# Minibinder substitutions against a Uma2 family endonuclease

The target was a Uma2 family endonuclease from Actinomycetota.

Target sequence: MTTMRATIPTGPWTVADLDDLPRDSPTVRYELIDGALLVTSEPTLQHQRVNARLLRVLQDAAPPGLEVFLPIDVRLSPVRQIVPDITVVRSSDATGKRLSGRPLLVVEVQSPSTRAVDLTLKRRVLEETGVPSYWLVEPDALVLTVLELDGGTYREVARVSGDQPFDAVRPFPVRIVPADLSR

Starting binder: MIIQTSEDAPERDFEVIKKLIKIARKRGVDILVIPETKEGVVPYEGEAIDDFIEYREEAIARR

Predicted structure:
Amino acid sequence: MTTMRATIPTGPWTVADLDDLPRDSPTVRYELIDGALLVTSEPTLQHQRVNARLLRVLQDAAPPGLEVFLPIDVRLSPVRQIVPDITVVRSSDATGKRLSGRPLLVVEVQSPSTRAVDLTLKRRVLEETGVPSYWLVEPDALVLTVLELDGGTYREVARVSGDQPFDAVRPFPVRIVPADLSR
Amino acid sequence: MIIQTSEDAPERDFEVIKKLIKIARKRGVDILVIPETKEGVVPYEGEAIDDFIEYREEAIARR
């Protein structure tokens, strides 16, 4: 529990506690990783631009049986709940009001303030959950980093920027060109 | 509690963040504030969080 984040606050927070937190602002987001409460404020326009365009690319390419969501609660345990920027799931797991299975892909569009957590705590949680693909996008630098699960840990299988294409196979065939996400 | 924010975050988010800091302090929970500024990411913890609050209040007052 403590070896990778000696300086990161731990707390006694559970998913049940989230209901008692202030909800005065629609742009404040709450996530929970092993009792640590993560609070994220409103993203920038560039973050939202990149997110929206990547969502469209993924939605247009998704085959029948897969769905691509805007931020949704991904509850993994009573002490683990994340809200990824984009989540790709099987349609059979999205028949109720909440996701009932693990995602096939989680995408985080990063900011400087969220980058450390995305690369450490969230990466580990997603590995332990068994999410096959985890993509990280730096919206200002226009860099896409692609992590794929191999033997229980993520390996970086691609890092592309600008006009360099990435031709994904997982979760489905799709070409991503980072510069196109800002145009 | 880890608070990931920016100096450009709207006032409504900052008001919620102030409430959260009070809640965490009442619970005795450690707080880390990670604000993105034009000079980079400058973390605040412990008593220095009051300096972050003052900085943001002054910036909002100047508009």

Every structure and outcome described here was computed, and none was measured.

## The binder's sheet and loops

In round 1, P43E scored above the starting design and became the template for further substitutions. The proline, in binder strand 3, had no lasting contact with the target, whereas the glutamate lay against target M4 and hydrogen-bonded to the backbone of target R5. Binder E36 also gained hydrogen bonds to target S111 and S113. These contacts may have helped, as may the removal of a proline, which cannot donate a backbone hydrogen bond, from a strand.

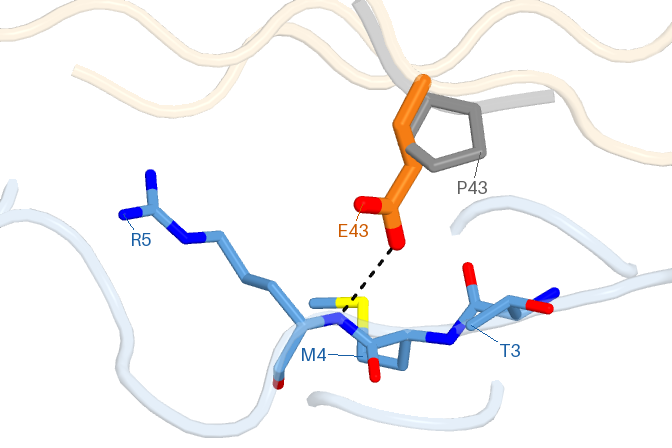
P43E beside target T3, M4 and R5, with the old side chain in gray, the new one in orange and target residues in blue. Dashes in these pictures mark polar contacts in a single prediction; a bond that most other predictions lack is treated as absent in the text.

Round 2 introduced A9G, which was predicted to diminish binding and was not kept. The alanine, in the loop before binder helix 1, had only grazed target S41, and the glycine made no persistent contact. So small a change in contacts explained little, although glycine may have made the loop too flexible.

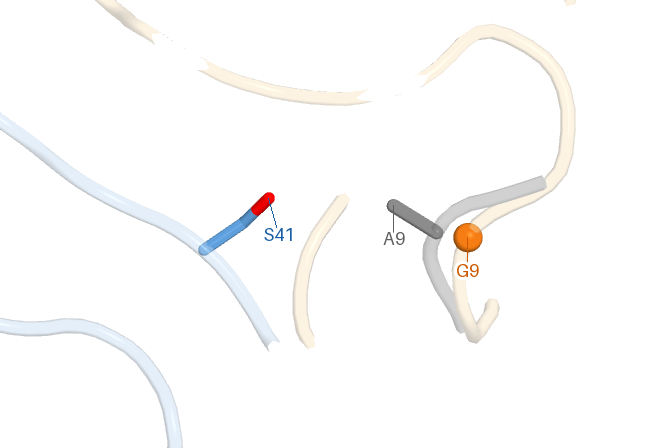
A9G beside target S41.

P35L, in round 3, was predicted to be advantageous and joined the template. Neither residue at this position in binder strand 2 engaged the target. Elsewhere, binder I23 gained contact with target W13, while binder M1 lost target L37 and binder E36 lost some of its new hydrogen bonds. The contacts gave no clear explanation, but leucine may have suited the strand better than proline.

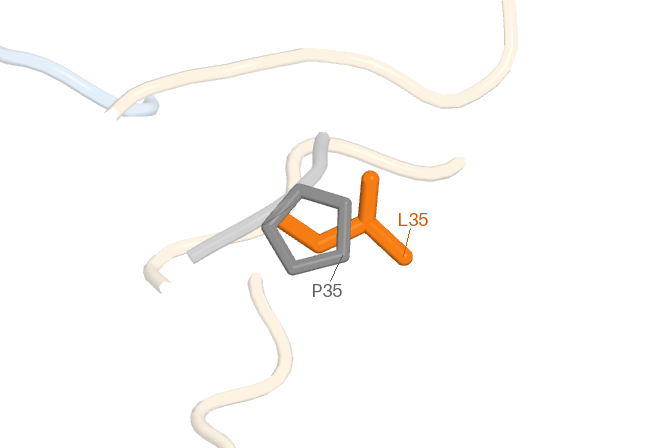
P35L, with no target residue near enough to be drawn.

In round 4, D30V scored level with the template and was not adopted. The loop aspartate had brushed target P9, and the valine rested more fully against it, while binder E45 lost its salt bridge to target R5. The added nonpolar contact brought no net gain.

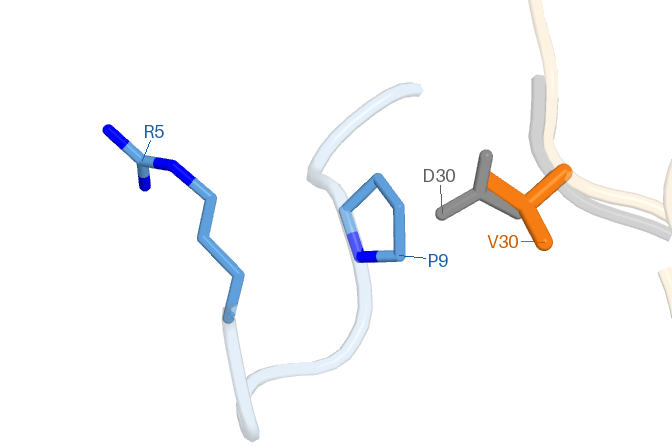
D30V beside target R5 and P9.

Round 5 combined E45Q/R56M, which was predicted to boost binding and was carried forward. In a binder loop, E45 had formed a salt bridge with target R5; the glutamine instead lay against target T7 and hydrogen-bonded to its backbone. Binder L32 also gained contact with target A6. Position 56, in binder helix 2, made no sustained target contact as either residue. The substitutions were not tested separately, so neither could be given the credit.

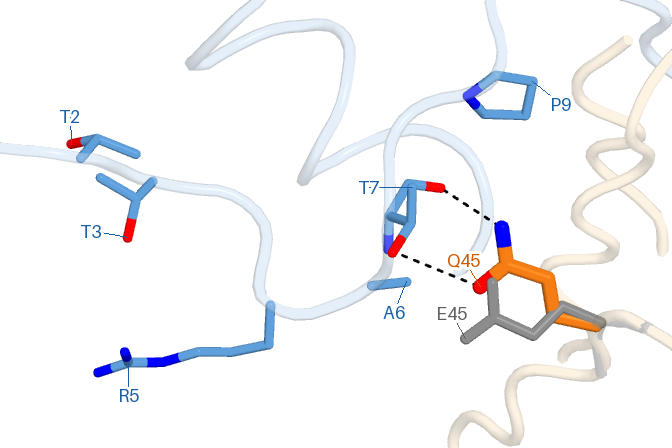
E45Q beside target T2, T3, R5, A6, T7 and P9.

## Helix 1 and the target loop around S25

In round 6, D13K scored far below the template and was discarded. The aspartate, in binder helix 1, had hydrogen-bonded to target S25, T27 and the backbone of E42, despite lying near the negative charge of that glutamate. Lysine formed a salt bridge with target E42 and a hydrogen bond to the backbone of target T27, but lost the original network. Binder R12 and V16 also lost contact with target S25. A short hydrogen-bond acceptor apparently mattered more here than charge complementarity.

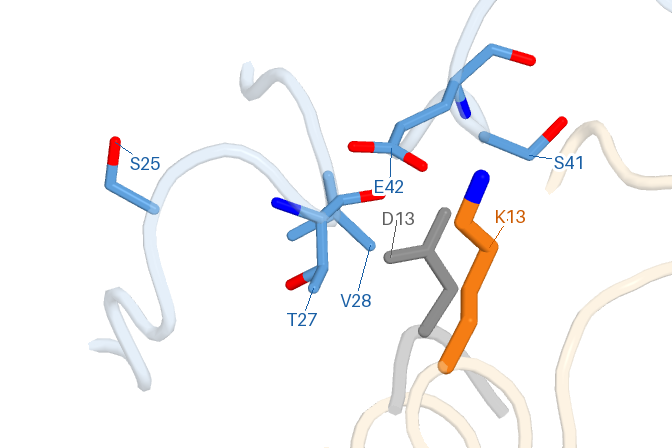
D13K beside target S25, T27, V28, S41 and E42.

R12Q, in round 7, was predicted to be tolerated, and the template stayed as it was. The arginine in binder helix 1 had rested against target S25. Glutamine kept that contact and also reached target D24, hydrogen-bonding to its backbone, without evident benefit.

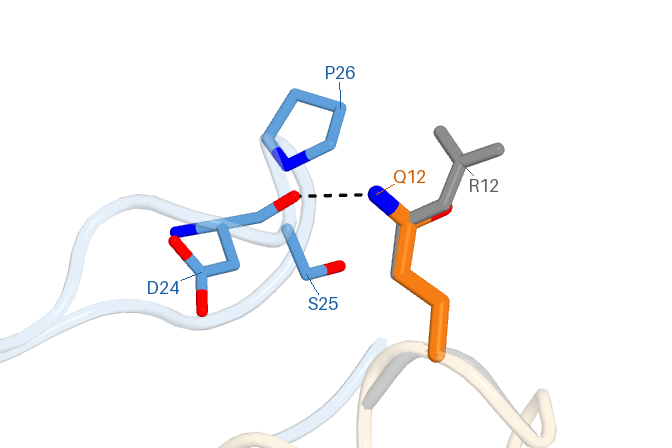
R12Q beside target D24, S25 and P26.

## Strand 1 and the target's L37–S41 segment

Round 8 paired M1A/Q4W, which was predicted to be damaging and was dropped. Binder M1 had contacted target W13, L37 and V39, of which alanine retained only L37. Binder Q4 had paired through its backbone with target V39 and S41, hydrogen-bonded to T40, and lain against S113, T114 and V117. Tryptophan kept the pairing and reached target L38, but exchanged the T40 hydrogen bond for one to the S113 backbone. Binder L20, I34 and E36 lost contact with target P22, S113 and P112, respectively. Reduced hydrophobic packing at position 1, added bulk at position 4, or both could have been responsible.

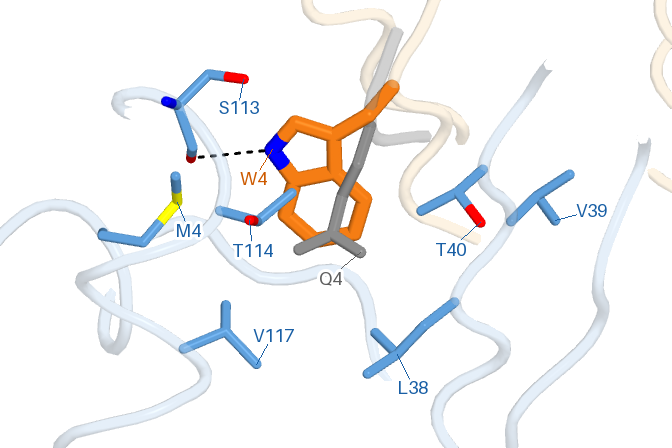
Q4W beside target M4, L38, V39, T40, S113, T114 and V117.

In round 9, S6A left the score essentially unchanged and was not retained. Both serine and alanine, in binder strand 1, made only glancing contact with target S41, suggesting that the hydroxyl contributed little.

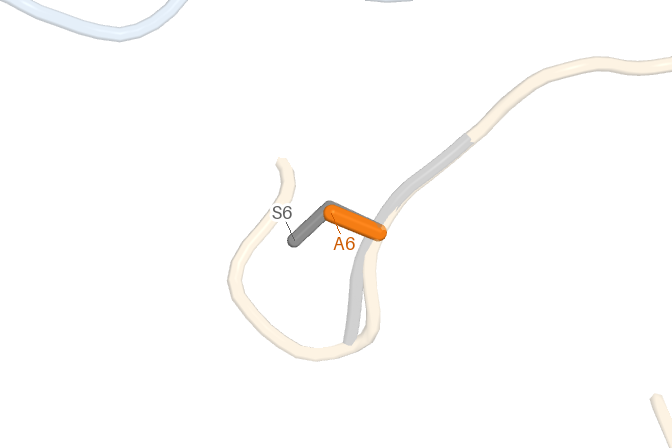
S6A, with no target residue near enough to be drawn.

Round 10 tested I2R, which scored on a par with the template and did not replace it. The isoleucine had lain against target P9 and L38. Arginine kept L38, traded P9 for target I8 and V117, and hydrogen-bonded to the backbones of target T7 and S113, while binder Q45 lost its own bond to T7. Both residues paired through the main chain with target L37 and V39, which may explain why such different side chains were accommodated.

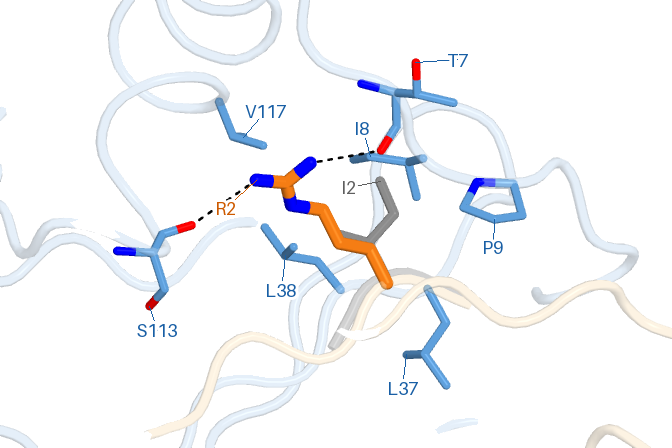
I2R beside target T7, I8, P9, L37, L38, S113 and V117.

## Helix 1 and the target surface from P12 to S25

R12P, in round 11, was predicted to be neutral and was not taken up. Proline barely reached target S25, against which the arginine had rested. Together with R12Q, this suggested that the side chain at position 12 mattered little. Its place early in the helix may have allowed proline to fit.

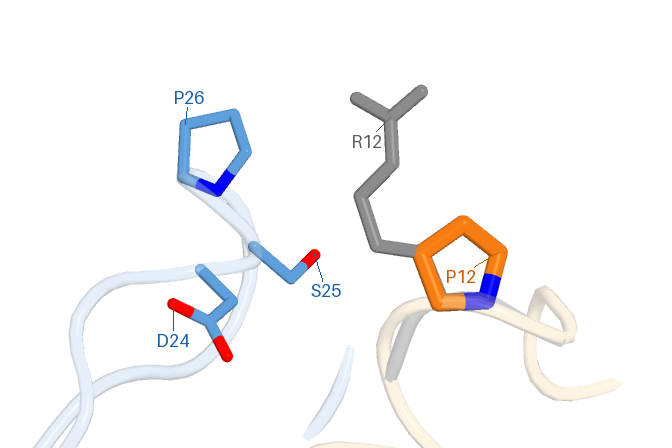
R12P beside target D24, S25 and P26.

In round 12, I23V was predicted to be tolerated, so isoleucine stayed. In binder helix 1, it had contacted target W13 and P22, whereas the shorter valine only skimmed W13. Binder M1 and K19 also lost contact with target W13 and P22, respectively. This hydrophobic patch apparently allowed some loosening.

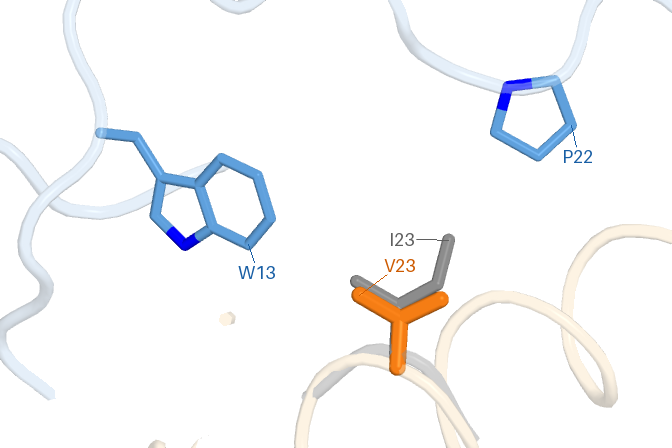
I23V beside target W13 and P22.

## Contacts across the sheet, helix 1 and its adjoining loop

Round 13 combined Q4Y/R27M, which scored about the same as the template and was set aside. Tyrosine preserved the strand pairing and packing of binder Q4 and added target L38, but lost the hydrogen bond to target T40. In binder helix 1, methionine kept the contact that R27 had made with target W13 and added P12. Unless the two effects cancelled, an aromatic residue was acceptable at position 4, and the lost T40 bond was unlikely to explain round 8 on its own.

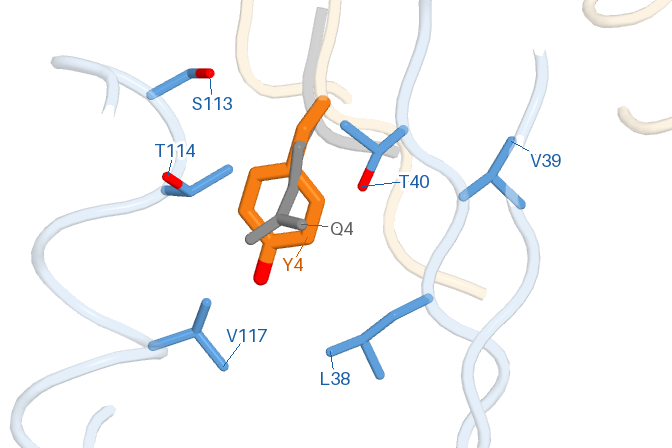
Q4Y beside target L38, V39, T40, S113, T114 and V117.

In round 14, E43L made no appreciable difference to the score and was not kept. In this template, the glutamate in binder strand 3 only grazed target A6, as did the leucine. This suggested that the gain in round 1 owed more to removing proline than to glutamate's own chemistry.

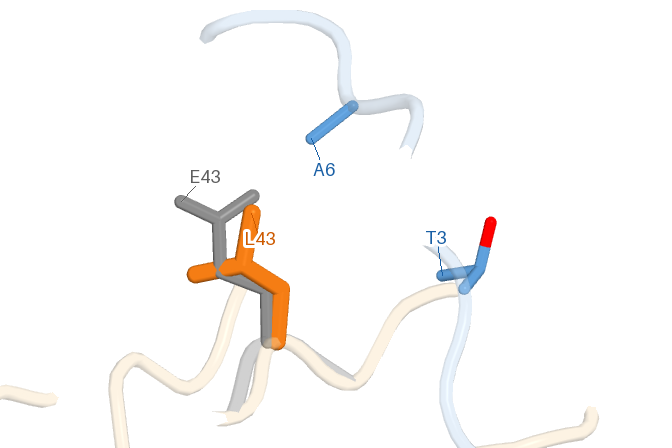
E43L beside target T3 and A6.

D13Q/E43I, in round 15, was predicted to diminish binding sharply and was rejected. Binder Q13 hydrogen-bonded to target T27 and S41, but lacked the aspartate's bonds to target S25 and the E42 backbone. Binder I3, P10 and R12 lost contacts as well. I43 only brushed target M4 and A6, little different from the glutamate. Given the results for D13K and E43L, losing D13 was the likelier cause, although this round did not isolate it.

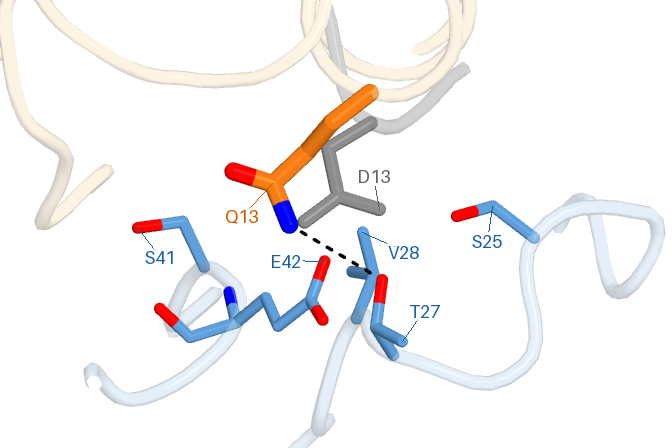
D13Q beside target S25, T27, V28, S41 and E42.

Round 16 introduced V29A, which was predicted to be tolerated and left the template unchanged. The valine, in the loop after binder helix 1, had contacted target P12. Alanine kept that contact and also met target W13, so a small side chain appeared sufficient.

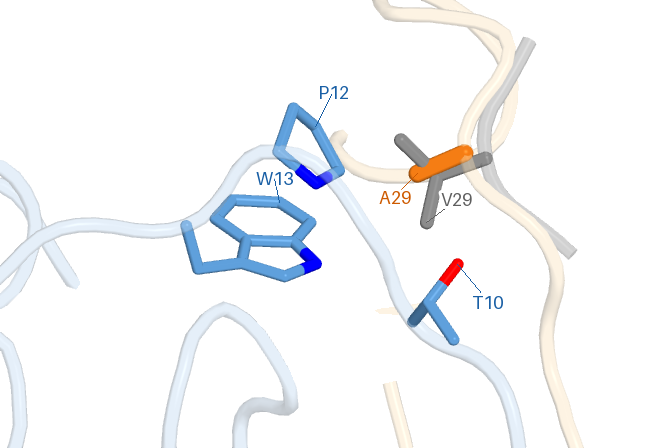
V29A beside target T10, P12 and W13.

## The resulting interface

The best design was the template from round 5, carrying P35L/P43E/E45Q/R56M. It scored far above the starting binder, and its interface was predicted with confidence.

Final binder: MIIQTSEDAPERDFEVIKKLIKIARKRGVDILVILETKEGVVEYQGEAIDDFIEYMEEAIARR

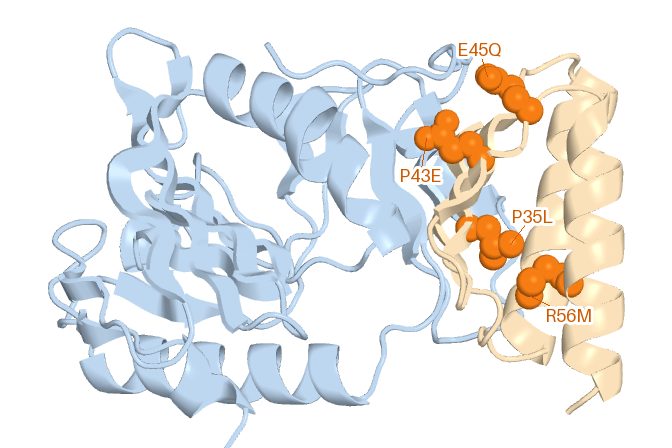
The final complex, with the target in pale blue, the binder in pale orange and the side chains that differ from the start as orange spheres.

The predictions favored a binder whose first strand paired, through positions 2 and 4, with target L37, V39 and S41. Side-chain identity there appeared flexible, with R2 tolerated alone and Y4 alongside R27M. Nonpolar binder residues M1, I3, L20 and I23 covered the surface formed by target W13, P22, Y30, L37 and V39, although I3 and L20 were never varied. The clearest side-chain preference was for aspartate at binder position 13, hydrogen-bonded to target S25, T27 and the E42 backbone.

Away from this core, the predictions favored replacing the strand prolines at binder positions 35 and 43, and introducing Q45, beside target T7, together with M56. Binder positions 6, 12, 29 and 30 accepted the alternatives tried, and extra contacts there brought no gain. The changes to avoid were glycine at position 9, the M1A/Q4W pair and, above all, replacing D13 with a longer side chain, even one that formed a salt bridge with target E42.